# Side-chain requirements of a nanobody directed at a GIN domain-containing protein

Target, a GIN domain-containing protein from Flavobacteriaceae (possibly one domain of it): MRSLNQEKDPEIYTNGDFKLHLVSERIRVTADNYSNFYLEGETGYLNLYIAAGDSRIEADKMRAGTVEIQHRGTNKLFVNPQEVLKGEIRSTGDVISINRPATVDIETFYTGRLYFQAP

Starting binder, a 119-residue nanobody: QVQLVESGGGLVQAGGSLRLSCAASGSISSFNFMGWYRQAPGKQRELVATISSAGGTNYADSVKGRFTISRDNAKNTVYLQMNSLKPEDTAVYYCRHWMLERGRPVVYWGQGTQVTVSS

A model of the two together, with the target as the first chain:
């Protein structure tokens, strides 16, 4: 994993278990294989690419202005979008959004579904 | 269509203090980051400090413990309190405003204010 630089937006590549607290304008996460990843804090733009595999990503404690996802995995993805949730659910894994932002633009291609936990 | 007005720069002796201000006006979204970057002659512009609309902060290692970033959301104004100043802090300090416009990142920069620290 590359060292995080306060002068650049974090790019996180994970194939292991991690818990991170970040405050950044943008964050990009690429998760592979069987990662259990816990992300909390605040960001303006959260880009999540979840590769094929069984990675579980819990970003429900990461307040994010825009969340953009590419969910190709089989496990759950938890997110906390404040304004926009967009992207694709391409496999069996569900996406759980703890709130419902004003803009939701999610395409589903197989059995995985988007669920909202908040009103 | 955001305008940034910086103030507070000047000449100060080593060990002294300055307080920079940057007021943002125009169409300001509620989800934003404000901050300060600096550029010394012959060097790349570097992050000094950032603060989110929710109050989360990040600091460059070189200024931790000496500089404090704060903001007044009602005035859309960010402040940088600079204590224990060193000659190596000499630079043009730029205000930066990052925000989402319809889910997309937009960045605005101030014109810069000179800070000169004499030994």
């Amino acid at each position: 994993m590359r060292s995080l630089n306060q002068e650049k937006d974090p790019e996180i590549y994970t194939n292991g278990d991690f818990k991170l607290h970040l405050v950044s304008e943008r964050i990009r996460v690429t998760a592979d294989n069987y990662s259990n990843f816990y992300l909390e804090g605040e960001t303006g733009y959260l880009n999540l690419y979840i590769a094929a595999g069984d990675s579980r990503i819990e970003a429900d404690k990461m307040r994010a202005g825009t969340v953009e996802i590419q969910h190709r995995g089989t496990n759950k993805l938890f997110v906390n979008p404040q304004e926009v949730l967009k992207g694709e659910i391409r496999s069996t894994g569900d996406v759980i959004s703890i709130n419902r932002p004003a803009t939701v633009d999610i395409e589903t291609f197989y059995t995985g579904r988007l669920y909202f936990q908040a009103p | 269509q955001v305008q940034l007005v910086e103030s507070g720069g000047g000449l100060v002796q080593a060990g002294g203090s300055l307080r920079l201000s940057c007021a943002a006006s125009g169409s300001i979204s509620s989800f934003n980051f404000m901050g300060w970057y600096r550029q010394a002659p012959g060097k790349q512009r570097e992050l000094v400090a950032t603060i989110s609309s929710a109050g989360g902060t990040n600091y460059a290692d070189s200024v931790k413990g000496r500089f404090t970033i704060s903001r007044d959301n009602a005035k859309n104004t960010v402040y940088l309190q600079m204590n224990s100043l060193k000659p190596e802090d000499t630079a043009v300090y730029y205000c930066r405003h990052w925000m989402l416009e319809r889910g997309r990142p937009v960045v605005y920069w101030g014109q810069g204010t000179q800070v000169t620290v004499s030994s």

The site combines strand residues of the target, including Val23, Arg26, Tyr45 and Thr66, with loops at residues 2–7, 24–25, 42–44, 63–65 and 82–83. All structures and binding effects described here are computed rather than measured.

Both chains are numbered sequentially, without an antibody numbering scheme. Every edit is in the binder, and each mutant is compared with the parent sequence, the best design up to that point.

## 1. Phe31Ile

Against the parent sequence, Phe31Ile is predicted to give a better binder. In CDR1, Phe31 rests against target Thr43, Gly44, Gly65 and Gln82. Isoleucine keeps the latter pair and trades the former for target Glu42 and Arg63. Hydrogen bonds also appear from binder Ser53 and the Ala54 backbone to target Glu42, and from binder Trp98 to target Glu25. The smaller side chain may let the neighbouring loops settle closer. The edit is carried forward.

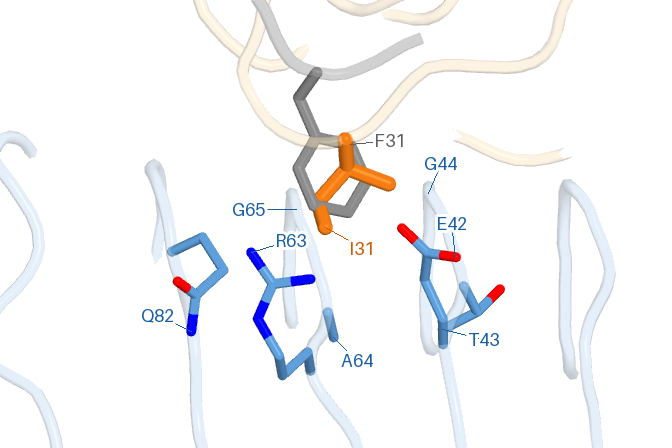
Phe31Ile near target Glu42, Gly65 and Gln82, with the old side chain gray, the new one orange and target residues blue. Only one of the repeated predictions is pictured each time, with dashes for its possible hydrogen bonds; the text follows the consensus of the predictions, so the two can differ.

## 2. Phe33Tyr

Consider Phe33Tyr, which is expected to worsen binding greatly. This CDR1 ring touches target Ser24, Glu25 and Thr43. Tyrosine gains a hydrogen bond to the Ser24 backbone but leaves Thr43, while binder residues 31, 53 and 54 lose contact with target Glu42. Accommodating the hydroxyl apparently costs more than its bond returns, and Phe33 stays.

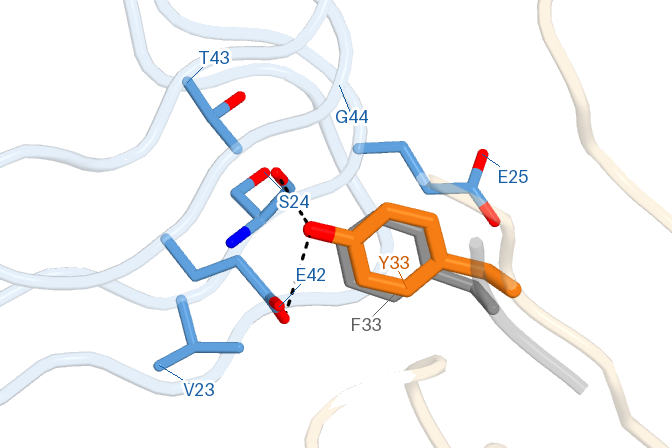
Phe33Tyr with target Ser24, Glu25, Glu42 and Thr43.

## 3. Leu100Phe

Leu100Phe seems to hurt predicted binding. Leucine, in CDR3, lies against target Gly65 and Glu83, whereas phenylalanine moves to target Tyr45 and Thr66. Binder Pro105 loses its contact with that tyrosine, and binder Gly103 its backbone hydrogen bond to that threonine. The ring probably competes with its own loop for the same surface, so leucine is retained.

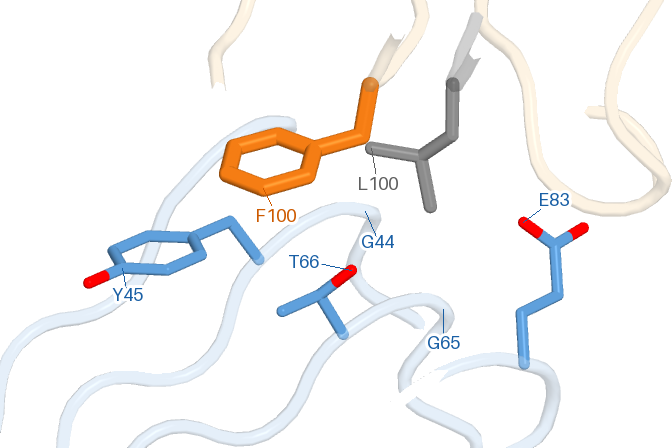
Leu100Phe among target Tyr45, Gly65, Thr66 and Glu83.

## 4. Pro105Ser

The Pro105Ser mutant falls far short of the parent sequence in predicted binding. Proline sits against target Arg26 and Tyr45; with serine, the binder cannot be placed reliably. Proline offers a nonpolar ring and restricts the backbone, so its removal may both cost packing and loosen CDR3. The edit is dropped.

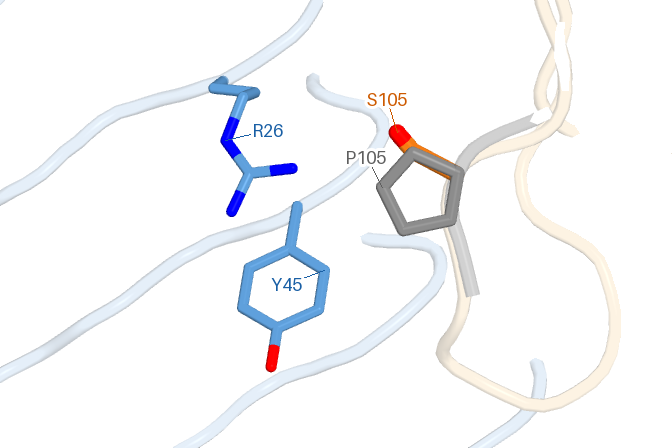
Pro105Ser, overlaid on the parent's pose, beside target Arg26 and Tyr45.

## 5. Ala54Gly/Gly56Ala

Ala54Gly/Gly56Ala brings a gain in predicted affinity. In CDR2, position 54 keeps its backbone hydrogen bond to target Glu42, which needs no side chain. Position 56, previously without a lasting contact, now sets a methyl group against target Val23, and binder Phe33 reaches that valine too. Covering this hydrophobic residue is a plausible benefit, although neither edit is tested alone. Both enter the parent sequence.

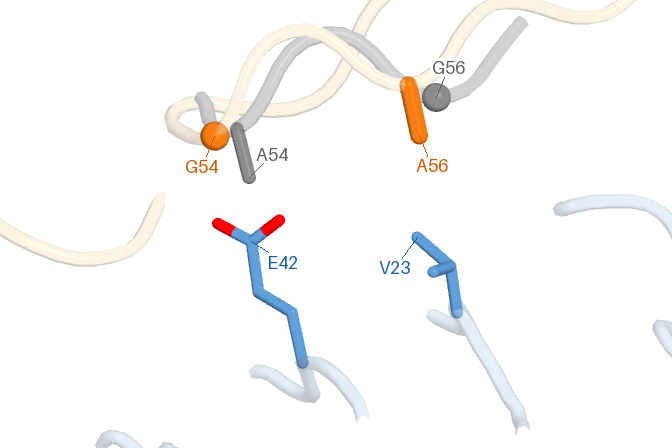
Ala54Gly/Gly56Ala with target Val23 and Glu42.

## 6. Ser52Ala

Ser52Ala is predicted to leave the binder about as good as its parent. Serine, in CDR2, hydrogen-bonds to target Glu42, while alanine only grazes Glu42 and Val23. Binder Trp98 also loses its hydrogen bond to target Glu25, and framework Leu47 gains contact with target Glu7. The serine's bond appears dispensable, perhaps because binder residues 53 and 54 also engage Glu42. With no advantage to the edit, Ser52 remains.

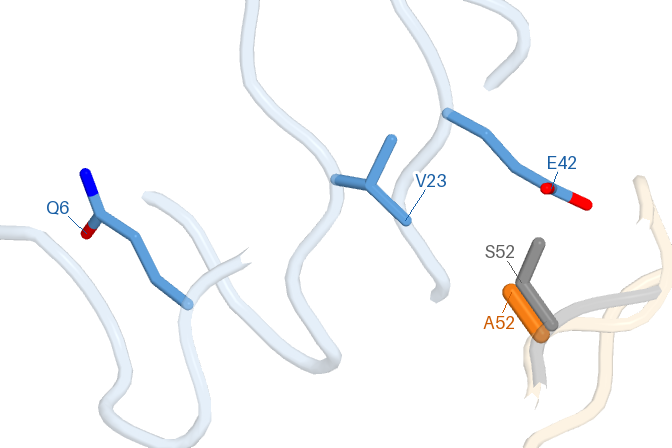
Ser52Ala near target Gln6, Val23 and Glu42.

## 7. Ile31Leu

Ile31Leu tends to worsen binding in the model. Isoleucine spans target Glu42, Gly44, Arg63, Gly65 and Gln82, but leucine rests only on target Ala64. The backbone hydrogen bond from binder Ser30 to target Glu83 also disappears. Since the side chains are isomers, shape is the likely cause: isoleucine branches nearer the backbone and seems to fit this surface better. It is kept.

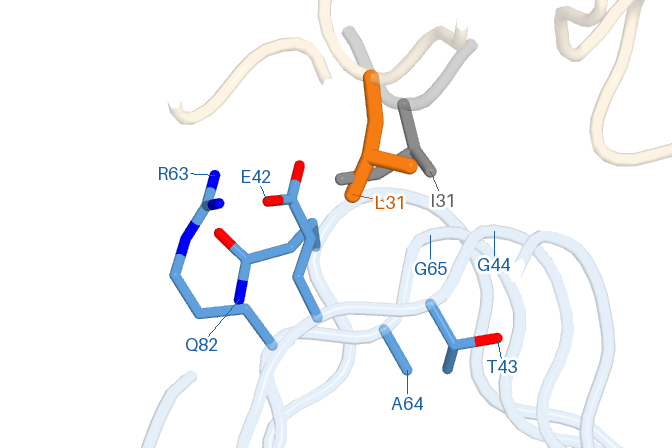
Ile31Leu with target Glu42, Arg63, Ala64, Gly65 and Gln82.

## 8. Trp98Phe

Trp98Phe appears to help predicted binding. In CDR3, tryptophan lies over target Glu25 and Gly44 and donates a hydrogen bond to the glutamate. Phenylalanine cannot make that bond, yet it keeps both packing partners and adds target Arg26. The fit of the ring seems to matter more here than the polar contact. Phe98 joins the parent sequence.

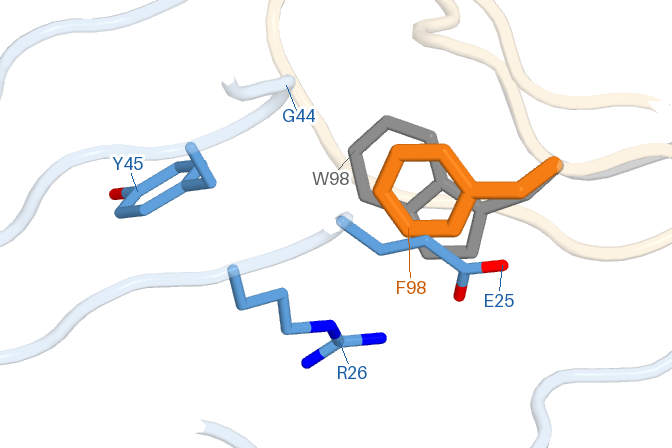
Trp98Phe against target Glu25, Arg26, Gly44 and Tyr45.

## 9. Val106Asp

Val106Asp underperforms the parent sequence by a wide predicted margin. This CDR3 valine nestles against target Arg2 and Leu4. Aspartate finds no stable partner, despite the nearby arginine; the binder changes position, and its Ser30 loses the backbone hydrogen bond to target Glu83. A carboxylate is costly to strip of water and probably cannot replace the nonpolar contact. Valine stays.

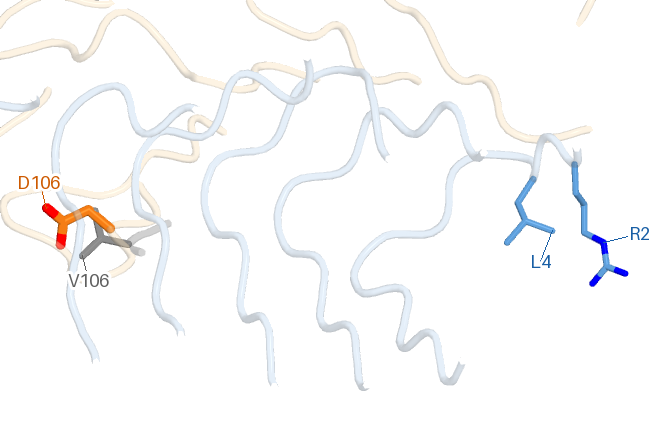
Val106Asp beside target Arg2 and Leu4.

## 10. Ser52Val

Ser52Val leads to a loss of predicted affinity. Valine exchanges the hydrogen bond to target Glu42 for packing against Glu42 and Val23. Alanine lacks that bond too and is tolerated, so the likelier problem is branched, nonpolar bulk crowding the carboxylate. Serine is retained.

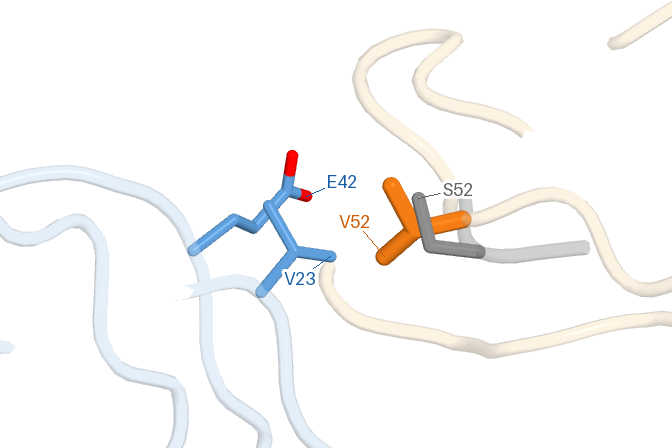
Ser52Val with target Val23 and Glu42.

## 11. Gly103Glu

Against the parent sequence, Gly103Glu is predicted to make a much poorer binder. The CDR3 glycine forms a backbone hydrogen bond to target Thr66, and the mutant yields no trustworthy arrangement of the complex. Glycine may permit a close approach or a backbone turn that glutamate cannot, and repulsion from target Glu83 could contribute. The edit is discarded.

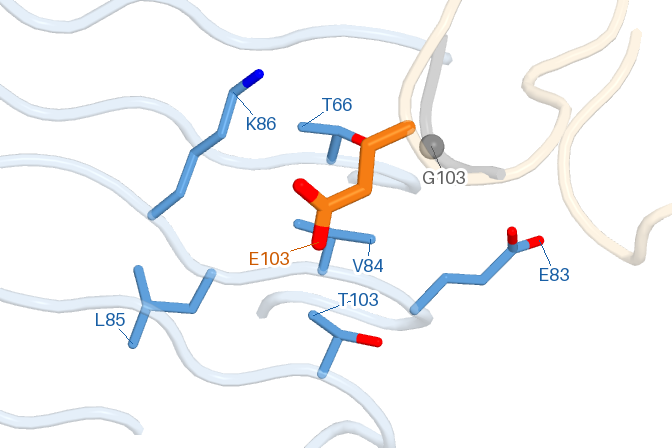
Gly103Glu, superposed on the parent's pose, near target Thr66, Glu83, Val84 and Lys86.

## 12. Met99Leu

Consider Met99Leu, which is expected to leave binding essentially alone. Neither side chain keeps a contact with the target, although the binder sits somewhat differently in the mutant. This CDR3 position seems to contribute little directly, and methionine remains.

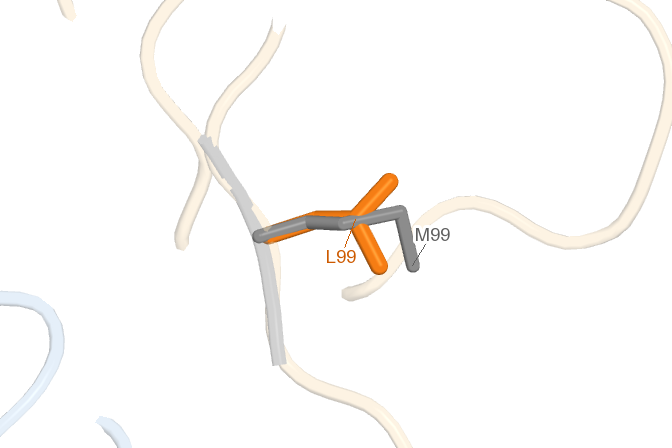
Met99Leu, with no target residue close enough to be drawn.

## 13. Ser30Gly

Ser30Gly seems not to matter for predicted binding. Serine, in CDR1, hydrogen-bonds to target Glu83 through both backbone and side chain, whereas glycine merely brushes it. Binder Ile31 gains target Thr43 and Ala64 and loses Gly65. Either the serine's bonds are worth little or this repacking offsets them. The parent sequence is unchanged.

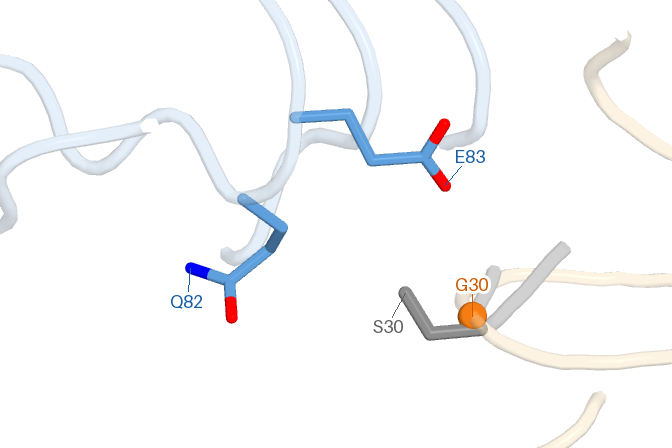
Ser30Gly beside target Gln82 and Glu83.

## 14. Ser30Gly/Asn58Asp

The Ser30Gly/Asn58Asp mutant roughly matches the parent sequence in predicted binding. Gly30 again gives up the bonds to target Glu83, and binder Ile31 repacks as before. In CDR2, Asn58 has no persistent partner, and aspartate makes only glancing contact with target Asn5. The binder shifts, bringing its Tyr37 against target Gln6. Since Ser30Gly alone is neutral, Asn58Asp appears to add little, and neither is kept.

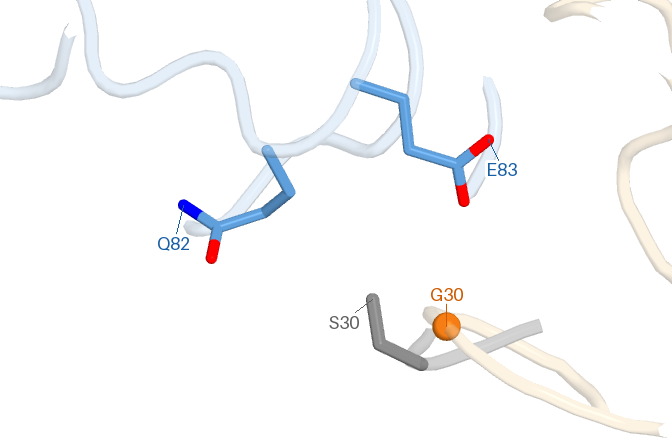
The Ser30Gly edit of the double mutant, with target Gln82 and Glu83.

## 15. Ser30Lys

Ser30Lys gives approximate parity in predicted affinity. Lysine preserves the backbone hydrogen bond to target Glu83 and replaces the serine's side-chain bond with one to target Gln82, but brings its positive charge close to target Arg63. These effects may cancel, though the glycine result also suggests an undemanding position. Ser30 stays.

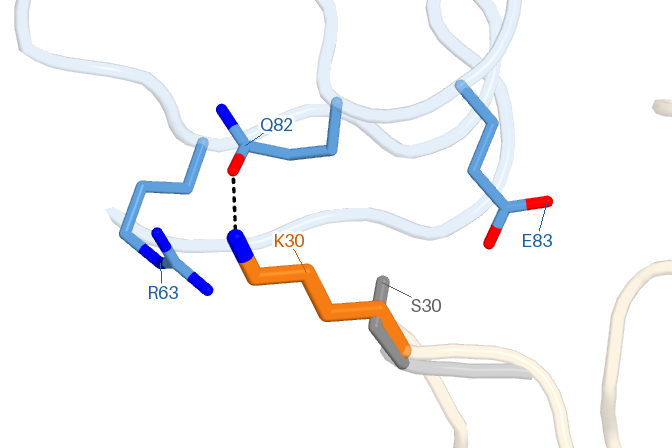
Ser30Lys among target Arg63, Gln82 and Glu83.

## 16. Ile31Glu/Ala56Thr

Ile31Glu/Ala56Thr is predicted to leave the binder far poorer than its parent. In the parent, Ile31 touches target Glu42, Gly65 and Gln82, and Ala56 touches target Val23; the mutant has no dependable binding geometry. Glutamate could be repelled by Glu42, and threonine could crowd Val23, but their effects cannot be separated. Both edits are dropped.

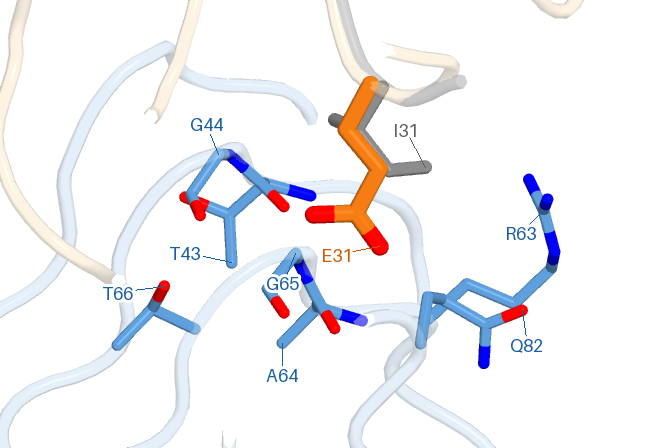
The Ile31Glu edit, placed on the parent's pose, near target Thr43, Arg63, Gly65 and Gln82.

## 17. Ile31His

Ile31His tends to worsen modelled binding severely. Histidine keeps target Gly65 and Gln82 but leaves Glu42 for Glu83, forming backbone and side-chain hydrogen bonds there, while binder Ser30 loses its own backbone bond to that residue. Together with the phenylalanine and leucine results, this suggests that new polar contacts cannot replace isoleucine's particular nonpolar shape. Ile31 remains.

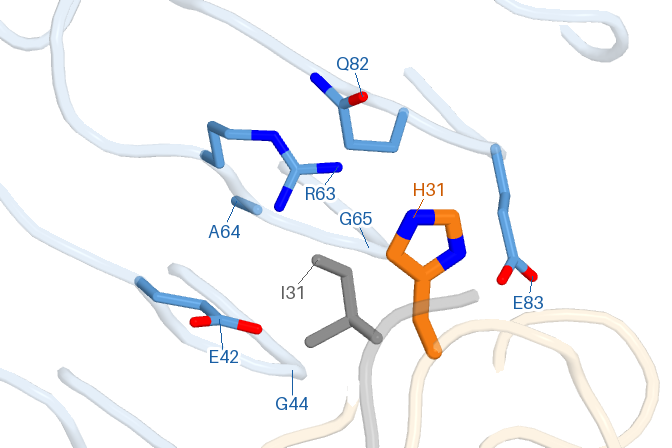
Ile31His with target Glu42, Gly65, Gln82 and Glu83.

## 18. Phe98Ser

Phe98Ser seems to hurt predicted binding badly. Phenylalanine covers target Glu25, Arg26 and Gly44, and with serine no credible complex emerges. Both phenylalanine and tryptophan support the interface, so a broad side chain is probably needed to fill this space. Phenylalanine is retained.

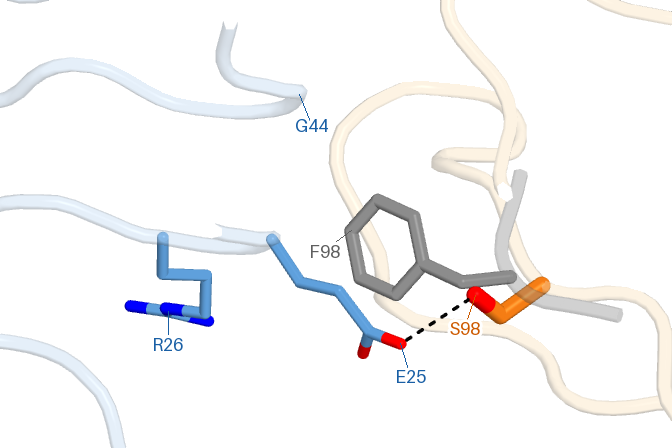
Phe98Ser near target Glu25, Arg26 and Gly44.

## The final design and the target's preferences

The best design carries Phe31Ile/Ala54Gly/Gly56Ala/Trp98Phe. It is predicted to bind far better than the starting nanobody, and its interface is modelled with confidence.

Final sequence: QVQLVESGGGLVQAGGSLRLSCAASGSISSINFMGWYRQAPGKQRELVATISSGGATNYADSVKGRFTISRDNAKNTVYLQMNSLKPEDTAVYYCRHFMLERGRPVVYWGQGTQVTVSS

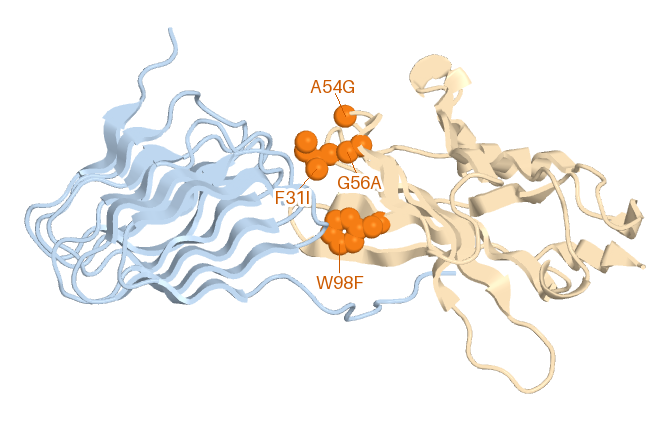
The final complex, with the target pale blue, the binder pale orange and side chains that differ from the start shown as orange spheres.

The predictions favor closely fitted nonpolar side chains, even though much of this site is charged. Binder position 31 prefers isoleucine against target Glu42, Gly65 and Gln82. Phenylalanine suits both position 33, over target residues 23–25 and Thr43, and position 98, over target Glu25, Arg26 and Gly44. CDR3 also favors Leu100 by target Gly65, Gly103 at Thr66, Pro105 against Arg26 and Tyr45, and Val106 against Arg2 and Leu4.

In CDR2, the predictions favor serine or alanine at 52, and Gly54 paired with Ala56, whose methyl meets target Val23. The final model also has salt bridges from binder Arg96 to target Glu25 and from binder Glu101 to target Arg2, though no edit tests them. Binder positions 30, 58 and 99 tolerate the changes tried.

The edits to avoid are those that add bulk at 33, 52, 100 or 103, or put polar or charged side chains in place of the nonpolar ones at 31, 98, 105 or 106. On this surface, an extra hydrogen bond is not predicted to make up for a poorer fit.